The target is a bacterial predicted DNA-binding protein of the MmcQ/YjbR family.

Target sequence: MDYKALEGLLLGKKGAVLEYPFGPDAAVFKVAGKMFALVAWQEEPLRITLKSDPGEADELRRIFSAIQPGYYMNKNHWNTVTLDGSVPQELLLTMIEASYRLVVKGLRKAEREALG

Starting antibody Fv, numbered sequentially along each chain: VH: EVQLLESGGGLVQPGGSLRLSCAASGFTVSSYTMSWVRQAPGKGLEWVSSISGGRGYIYYADSVKGRFTISRDNSKNTLYLQMNSLRAEDTAVYYCAREPPLKSKGPEDGAVWGQGTTVTVSS VL: QAVLTQPASLSASPGASASLTCTLRSGFEVGDFHIYWYQQKPGSPPQYLLRYQSDSDKQQGSGVPSRFSGSKDASANAGILLISGLQSEDEADYYCMIATIPARVFGGGTKLTVL

Here is the predicted structure of the unmutated complex.
């Protein structure tokens, strides 16, 4: 999957915005001001860092070498996925949705309701 | 003994170019994330660029992207920073640094900083 | 808007403790990031002190005394460098940093004066 396709999937989440708070090479995707994905968009293969439940993430890491604890991030809540073709696209889409939902679940009630 | 030694700094006019070198000894430069970090006179630290260990992915700060190029020469165990289109705000001491890995095997795996090389961009 | 904010200066007495803060910009949570700390004395390059994610995920720099420690204050959204038993040699500039795969960001630094 190329970056433009990945960007489109991420921005397709309701209320998603793209920012570069750490500089131009780190694409940060936010909902209601909170990060749910970080993409090192110039890498080949791409790497995406996503929020996860620790238990679910641990099983995925055992199955897929391309899924590792979030490097530089809290490893209990973040995974980094290398998009080298070994992780099925449907799983990647599920991981993106799960990350988005975890962040939305953690929002204040007013913020969550404003998303609709 | 693990050491980093920067060189290549100097006085240059705006729009000019310089190439900084960082000679590494006591470790293999391609096994670590290596960075350039600069410090303008009287100011704080500013990250400039990194090259990752292994595959060598390259990253830049917004302030230098498109003007600076990081590279390494594994045969010489040396990190480089090619600086083009220099501006007065690029005036700084430039440090070469080895990033500490998250899973360190011991003290020899730790962070290492060079002594710095001074770049002055002035008319 | 700065990603990391540090107070410009802090003073403390010998033998006391100093708490140096490193506050993340709104929208980022301190619990998500490893916080790196560096010391810089006048005329010298920076030196790595420690990294703190949690009590079970941290690293002390080589030769760094145990009186230097890291923590986090989630309510302030801040990383903390605690220096206990302050000595005159602890007078220095202190920088925090966070990293992501493609980027590193330093705070503006705190000048610690020991008087």
């Amino acid at each position: 999957m190329d970056y433009k396709a990945l960007e489109g999937l991420l921005l397709g989440k309701k209320g998603a915005v793209l920012e570069y708070p750490f500089g131009p090479d780190a694409a940060v995707f936010k909902v209601a001001g909170k990060m749910f994905a970080l993409v090192a968009w110039q890498e080949e293969p791409l790497r995406i860092t996503l929020k996860s439940d620790p238990g679910e993430a641990d099983e995925l890491r055992r199955i897929f070498s391309a899924i590792q604890p979030g490097y530089y991030m809290n490893k209990n809540h973040w995974n980094t996925v290398t998009l080298d073709g070994s992780v099925p696209q449907e799983l990647l889409l599920t991981m993106i949705e799960a990350s988005y939902r975890l962040v939305v679940k953690g929002l204040r009630k007013a913020e969550r309701e404003a998303l609709g | 003994e693990v050491q980093l030694l920067e060189s290549g700094g100097g006085l240059v006019q705006p729009g000019g170019s310089l190439r900084l070198s960082c000679a590494a000894s006591g470790f293999t430069v391609s096994s670590y994330t290596m960075s350039w970090v600069r410090q303008a006179p009287g100011k704080g630290l500013e990250w400039v660029s990194s090259i990752s260990g292994g595959r060598g992915y390259i990253y830049y700060a917004d302030s230098v992207k498109g003007r600076f190029t990081i590279s390494r020469d594994n045969s010489k165990n040396t990190l480089y920073l090619q600086m083009n289109s220099l501006r007065a705000e690029d005036t700084a001491v430039y440090y070469c640094a080895r990033e500490p890995p998250l899973k360190s095997k011991g003290p020899e795996d730790g962070a290492v900083w060079g002594q710095g090389t001074t770049v002055t961009v002035s008319s | 808007q700065a990603v990391l904010t540090q107070p410009a200066s802090l003073s403390a007495s010998p033998g006391a403790s100093a708490s140096l803060t490193c506050t993340l910009r709104s929208g980022f949570e301190v619990g998500d990031f490893h916080i790196y700390w560096y010391q810089q004395k006048p005329g010298s390059p920076p030196q790595y002190l420690l990294r703190y994610q949690s009590d079970s995920d941290k690293q002390q720099g080589s030769g760094v005394p145990s009186r230097f420690s890291g923590s986090k204050d989630a309510s302030a959204n801040a990383g903390i460098l605690l220096i206990s038993g302050l000595q005159s040699e602890d007078e220095a500039d202190y920088y925090c940093m966070i990293a992501t795969i493609p980027a590193r960001v330093f705070g503006g630094g705190t000048k610690l004066t020991v008087l």

All structures and outcomes described here come from computational prediction, and none has been measured.

## Trial 1: Heavy-chain 59 and light-chain 105

The predicted affinity of the variant combining heavy-chain Tyr59→Met and light-chain Val105→Leu comes out far behind that of the reference, the best design so far and at this point the starting antibody. In the reference, Tyr59 of CDR-H2 rests against target Asp25 and hydrogen-bonds to target Glu43, while Val105 of CDR-L3 touches target Phe22.

The model finds no dependable binding arrangement for the variant, so its contacts cannot be read. Methionine lacks the tyrosine hydroxyl and leucine needs more room than valine, so either substitution could be responsible. Neither is kept.

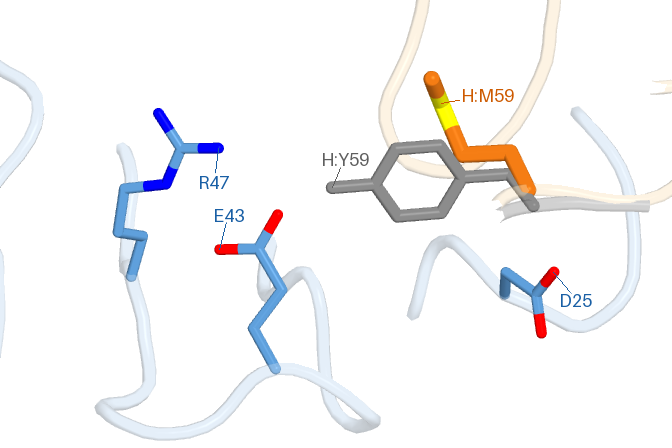
Heavy-chain Tyr59→Met is laid onto the reference pose, with the old side chain in gray, the new one in orange, and target Asp25, Glu43 and Arg47 in blue. Each close-up shows one of several predicted models, with close polar atoms joined by dashes; the description keeps to bonds found in a majority of the models.

## Trial 2: Light-chain 103

When light-chain Ala103→Ser is introduced into the reference, predicted binding is left essentially unchanged. Both residues lie against target Phe22 from this CDR-L3 position, and serine adds a hydrogen bond to the Phe22 backbone. A hydroxyl must give up contacts with water to enter an interface, and the new bond may do no more than repay that cost. Alanine stays.

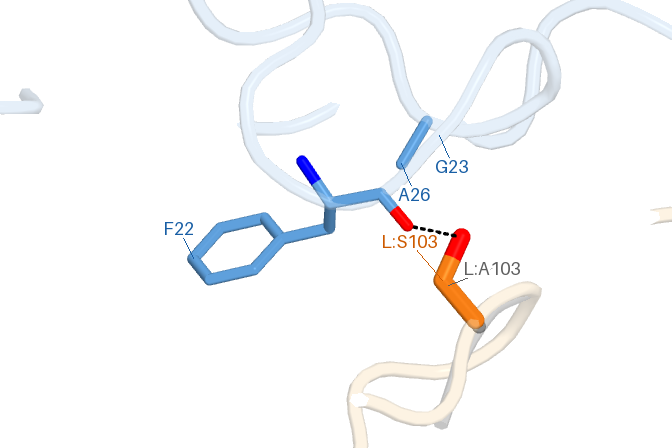
Light-chain Ala103→Ser is shown beside target Phe22, Gly23 and Ala26.

## Trial 3: Heavy-chain 59

The heavy-chain Tyr59→Asp variant is expected to bind the target far less avidly than the reference. It cannot be placed reliably on the target. Aspartate removes the ring that meets target Asp25 and the hydroxyl available to target Glu43, and it brings a negative charge toward both carboxylates. Lost contact compounded by repulsion is a plausible explanation, and tyrosine is retained.

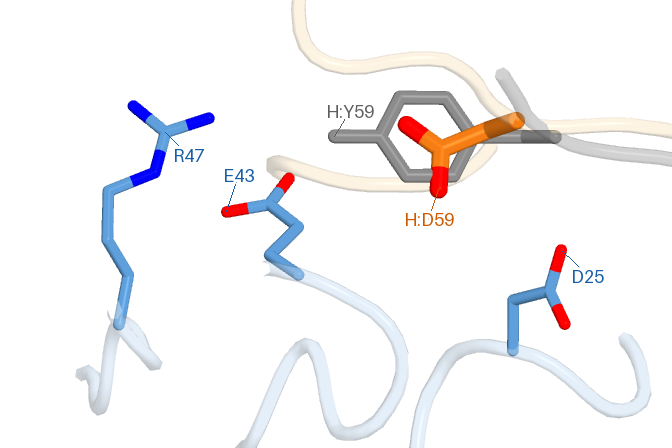
Heavy-chain Tyr59→Asp is shown with target Asp25, Glu43 and Arg47.

## Trial 4: Light-chain 31 and 102

With light-chain Gly31→Asn and Pro102→Tyr together, computed affinity falls far behind the reference. Gly31 of CDR-L1 ordinarily hydrogen-bonds through its backbone to target Asn74, and Pro102 of CDR-L3 fits against target Asp25, Ala26 and Ala40.

The variant yields no well-defined complex. Tyrosine may be too large for the space proline occupies, or asparagine may disfavor a backbone shape that glycine allows. The trial cannot separate these possibilities, and both substitutions are dropped.

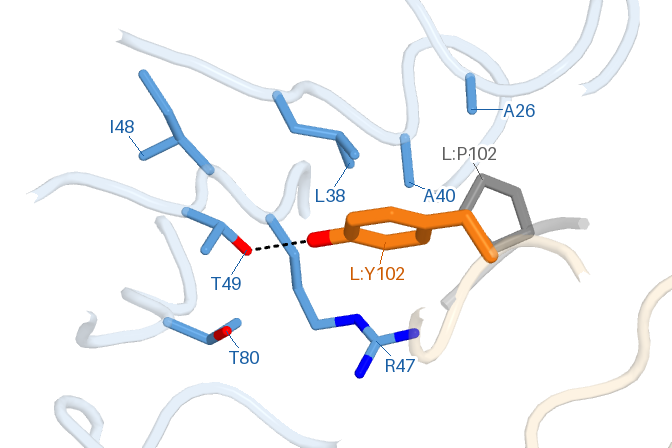
Light-chain Pro102→Tyr appears among target residues including Ala26, Leu38, Ala40 and Arg47.

## Trial 5: Heavy-chain 58

Introducing heavy-chain Ile58→Thr into the reference greatly improves predicted binding. This CDR-H2 residue only grazes target Asp25, both before and after, so the contacts do not explain the gain. Threonine keeps the β-branch of isoleucine while being smaller and more polar, and it might influence how its heavy-chain neighbors Tyr57 and Tyr59 meet target Glu43. The variant becomes the reference.

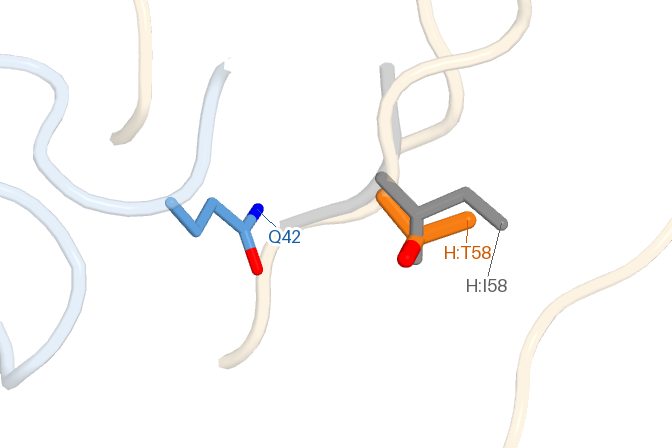
Heavy-chain Ile58→Thr is shown with target Gln42.

## Trial 6: Light-chain 28

The light-chain Phe28→His variant is predicted to bind much less avidly than the reference. Phe28, in CDR-L1, nestles among target Pro21, Phe22, Lys30 and Met35, a largely nonpolar surface if the hydrocarbon stem of the lysine is included. With histidine, the model no longer settles on a binding mode. The smaller, more polar ring probably covers this patch less well and costs more to remove from water. Phenylalanine stays.

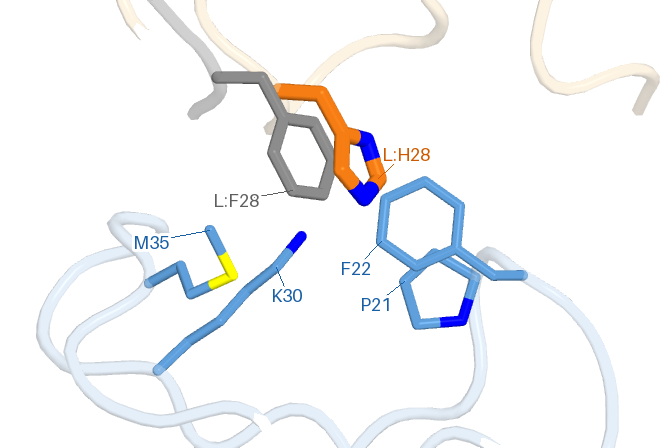
Light-chain Phe28→His is shown against target Pro21, Phe22, Lys30 and Met35.

## Trial 7: Light-chain 53

The modelled affinity of the light-chain Gln53→Leu variant, set against the reference, comes out behind. Leucine touches target Asn74 from CDR-L2 just as glutamine does, and the differences appear elsewhere. Light-chain His34 loses its hydrogen bonds to the backbone of target Tyr72 and Met73, along with its packing against Met73, while light-chain Phe28 gains contact with target Val28.

A branched, nonpolar side chain may sit awkwardly beside the target asparagine, but the contacts do not establish the cause. The substitution is not kept.

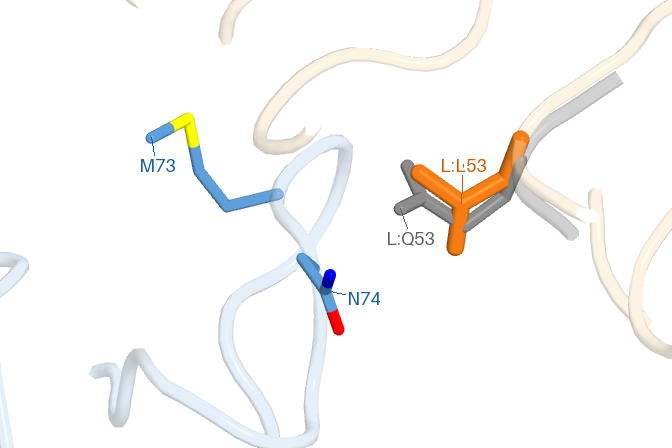
Light-chain Gln53→Leu is shown beside target Met73 and Asn74.

## Trial 8: Heavy-chain 59

When heavy-chain Tyr59→Asn enters the reference, predicted binding is weakened. Asparagine still touches target Asp25 but loses the hydrogen bond to target Glu43, presumably because it is too short. The setback is milder than with the similarly sized aspartate, which fits an added penalty for negative charge, although the two trials start from different references. Tyrosine remains in place.

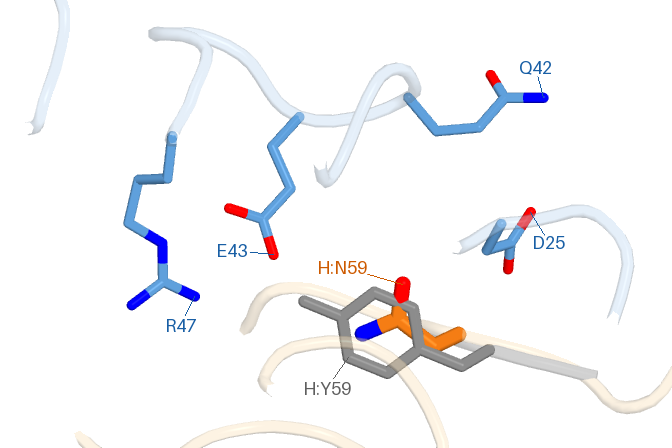
Heavy-chain Tyr59→Asn appears with target Asp25, Gln42, Glu43 and Arg47.

## Trial 9: Light-chain 53 and 100

The variant carrying light-chain Gln53→Met and Thr100→Val is expected to bind more avidly than the reference. Methionine keeps the contact with target Asn74 and extends to target Met73. In CDR-L3, valine lies against target Phe22 and Leu38 as threonine does, but replaces a hydroxyl with a methyl group, which should suit those nonpolar partners.

Light-chain His34 loses the same contacts as in trial 7, so their loss is compatible with an overall gain. This trial alone cannot divide the credit, and both substitutions pass into the new reference.

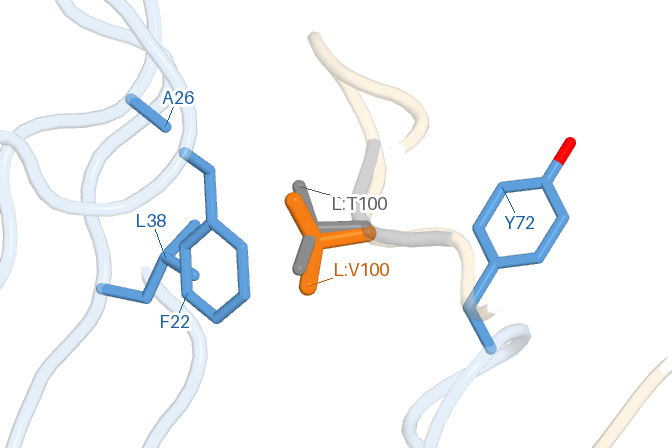
Light-chain Thr100→Val is shown among target Phe22, Ala26, Leu38 and Tyr72.

## Trial 10: Light-chain 53

The predicted affinity of the light-chain Met53→Glu variant comes out even with the reference. Glutamate gives up the contact with target Met73 but stays against target Asn74 and forms a hydrogen bond to it. Meanwhile, light-chain His34 again touches target Met73 and bonds to its backbone. These exchanges may offset one another, or each may matter little. Methionine is retained.

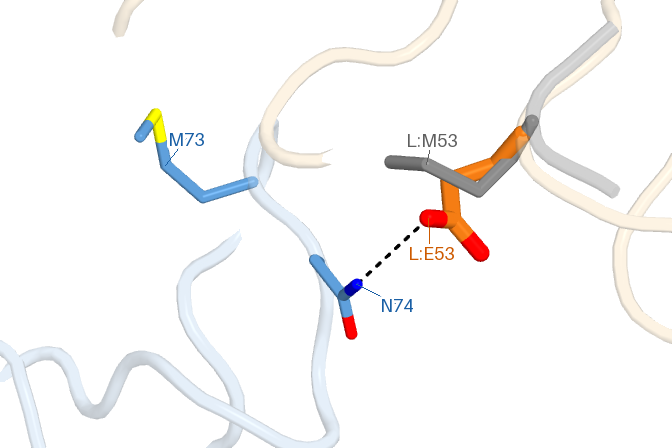
Light-chain Met53→Glu is shown with target Met73 and Asn74.

## Trial 11: Light-chain 53

When light-chain Met53→Gln restores the starting residue, computed binding is essentially unchanged from the reference. Glutamine touches target Asn74 without reaching target Met73, and light-chain His34 recovers its packing and hydrogen bond with that methionine.

This variant differs from the reference that preceded trial 9 only by light-chain Thr100→Val, so the valine probably accounts for most of that trial's gain. The reference keeps light-chain Met53.

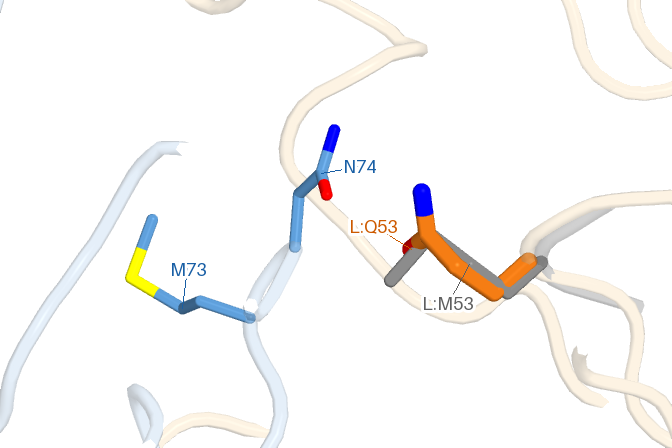
Light-chain Met53→Gln appears next to target Met73 and Asn74.

## Trial 12: Heavy-chain 102 and light-chain 101

The variant with heavy-chain Leu102→Ile and light-chain Ile101→Tyr is predicted to bind about as well as the reference. In CDR-H3, leucine touches target Tyr71 and Tyr72, whereas isoleucine reaches only Tyr72. In CDR-L3, the new tyrosine keeps contact with target Tyr72, trades target Arg47 and Thr80 for Ala40, Glu43 and Tyr71, and hydrogen-bonds to Glu43.

Elsewhere, heavy-chain Tyr59 gains packing against target Asp25 as heavy-chain Lys65 loses it, and heavy-chain Glu99 loses its hydrogen bond and packing with target Tyr72. The gains and losses may cancel, though the separate effects of the substitutions are unknown. Neither is carried forward.

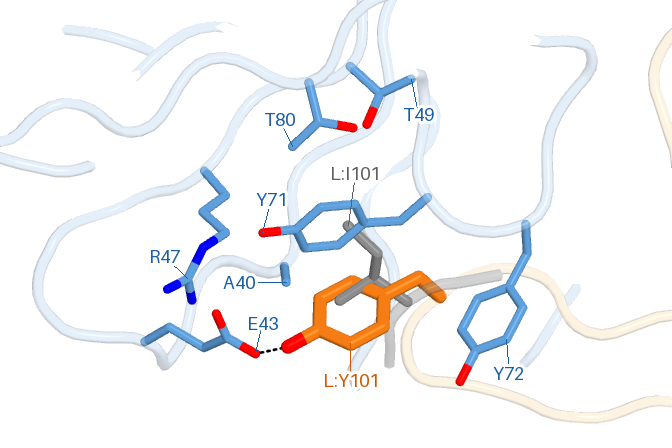
Light-chain Ile101→Tyr is shown with target residues including Glu43, Arg47, Tyr71 and Tyr72.

## Trial 13: Light-chain 33

Set against the reference, the light-chain Phe33→Tyr variant comes out far behind in modelled affinity. Either ring lies against target Phe22 and Met73 from CDR-L1, but with tyrosine present, light-chain Phe28 loses contact with target Met35. The added hydroxyl may be poorly accommodated in these nonpolar surroundings and may shift the loop. Phenylalanine is kept.

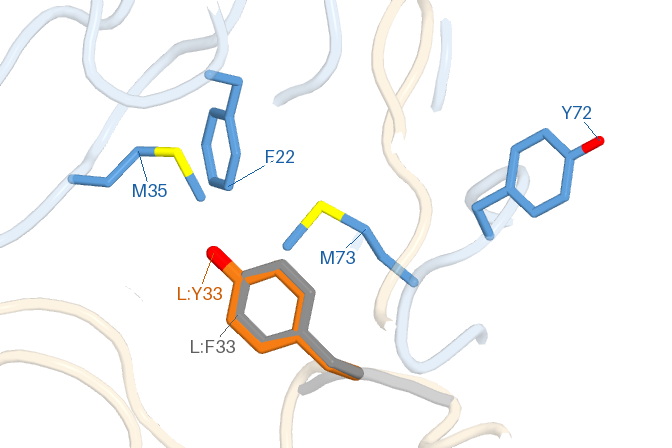
Light-chain Phe33→Tyr appears among target Phe22, Met35, Tyr72 and Met73.

## Trial 14: Light-chain 102

When light-chain Pro102→Ala is introduced into the reference, predicted binding improves. Alanine preserves the contacts with target Asp25 and Ala26 and gives up the one with target Ala40, so added contact cannot explain the result. Removing the proline ring may relieve crowding or let CDR-L3 adopt a more favorable shape. The variant becomes the reference.

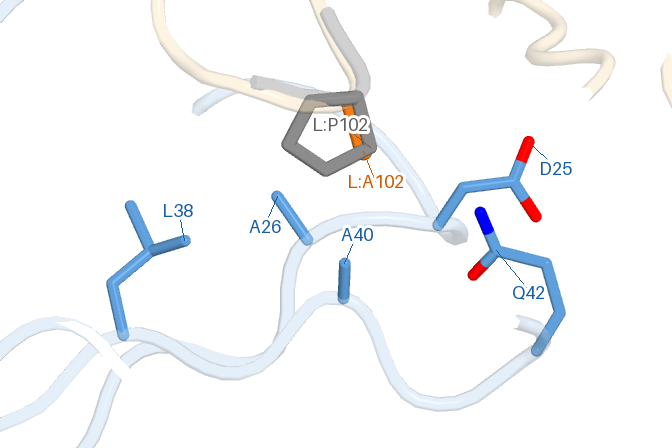
Light-chain Pro102→Ala is shown with target Asp25, Ala26, Leu38, Ala40 and Gln42.

## What the predictions favor

The best design overall carries heavy-chain Ile58→Thr and light-chain Gln53→Met, Thr100→Val and Pro102→Ala. It is predicted to bind far better than the starting antibody, with a well-defined modelled interface.

Final sequence: VH: EVQLLESGGGLVQPGGSLRLSCAASGFTVSSYTMSWVRQAPGKGLEWVSSISGGRGYTYYADSVKGRFTISRDNSKNTLYLQMNSLRAEDTAVYYCAREPPLKSKGPEDGAVWGQGTTVTVSS VL: QAVLTQPASLSASPGASASLTCTLRSGFEVGDFHIYWYQQKPGSPPQYLLRYMSDSDKQQGSGVPSRFSGSKDASANAGILLISGLQSEDEADYYCMIAVIAARVFGGGTKLTVL

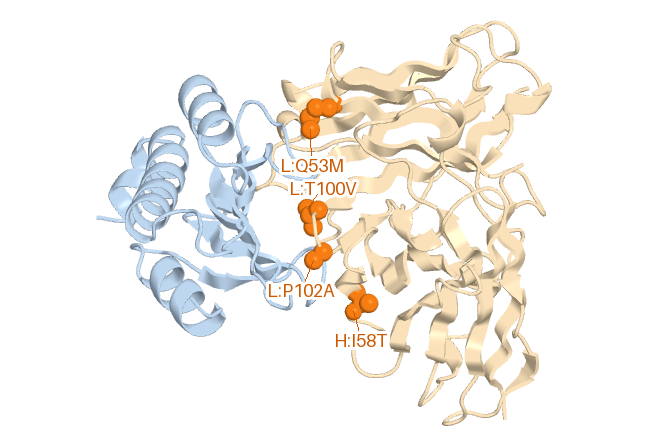
The final complex is shown with the target in pale blue, the antibody in pale orange, and the side chains that differ from the start as orange spheres.

The predictions favor nonpolar side chains around target Phe22 and the accompanying Met35, Leu38 and Met73. The light chain supplies them through Phe28, Phe33 and Val100, supported by Val3, Ile98, Ala103 and Val105. More polar residues of similar shape fare worse, namely histidine at light-chain 28, tyrosine at 33 and probably threonine at 100.

Near target Asp25 and Glu43, the preferred residue at heavy-chain 59 is tyrosine, which in the final model hydrogen-bonds to target Glu43 and Arg47. Short polar replacements, especially an acidic one, are best avoided. Threonine is favored over isoleucine at heavy-chain 58, and alanine over proline at light-chain 102, for reasons the contacts leave open. Bulk at the latter position is suspect, although it is tested only alongside another substitution.

The final model also pairs heavy-chain Lys65 with target Asp25, light-chain Asp32 with target Asn74 and Trp78, and heavy-chain Glu99 and light-chain Arg104 with target Tyr72, but no trial varies these residues. Light-chain 53 accepts methionine, glutamine or glutamate, while leucine is disfavored. New hydrogen bonds from light-chain 53 or 103 bring no clear predicted gain, so the predictions give priority to matching the target's nonpolar surface and keeping a tyrosine within reach of its Glu43.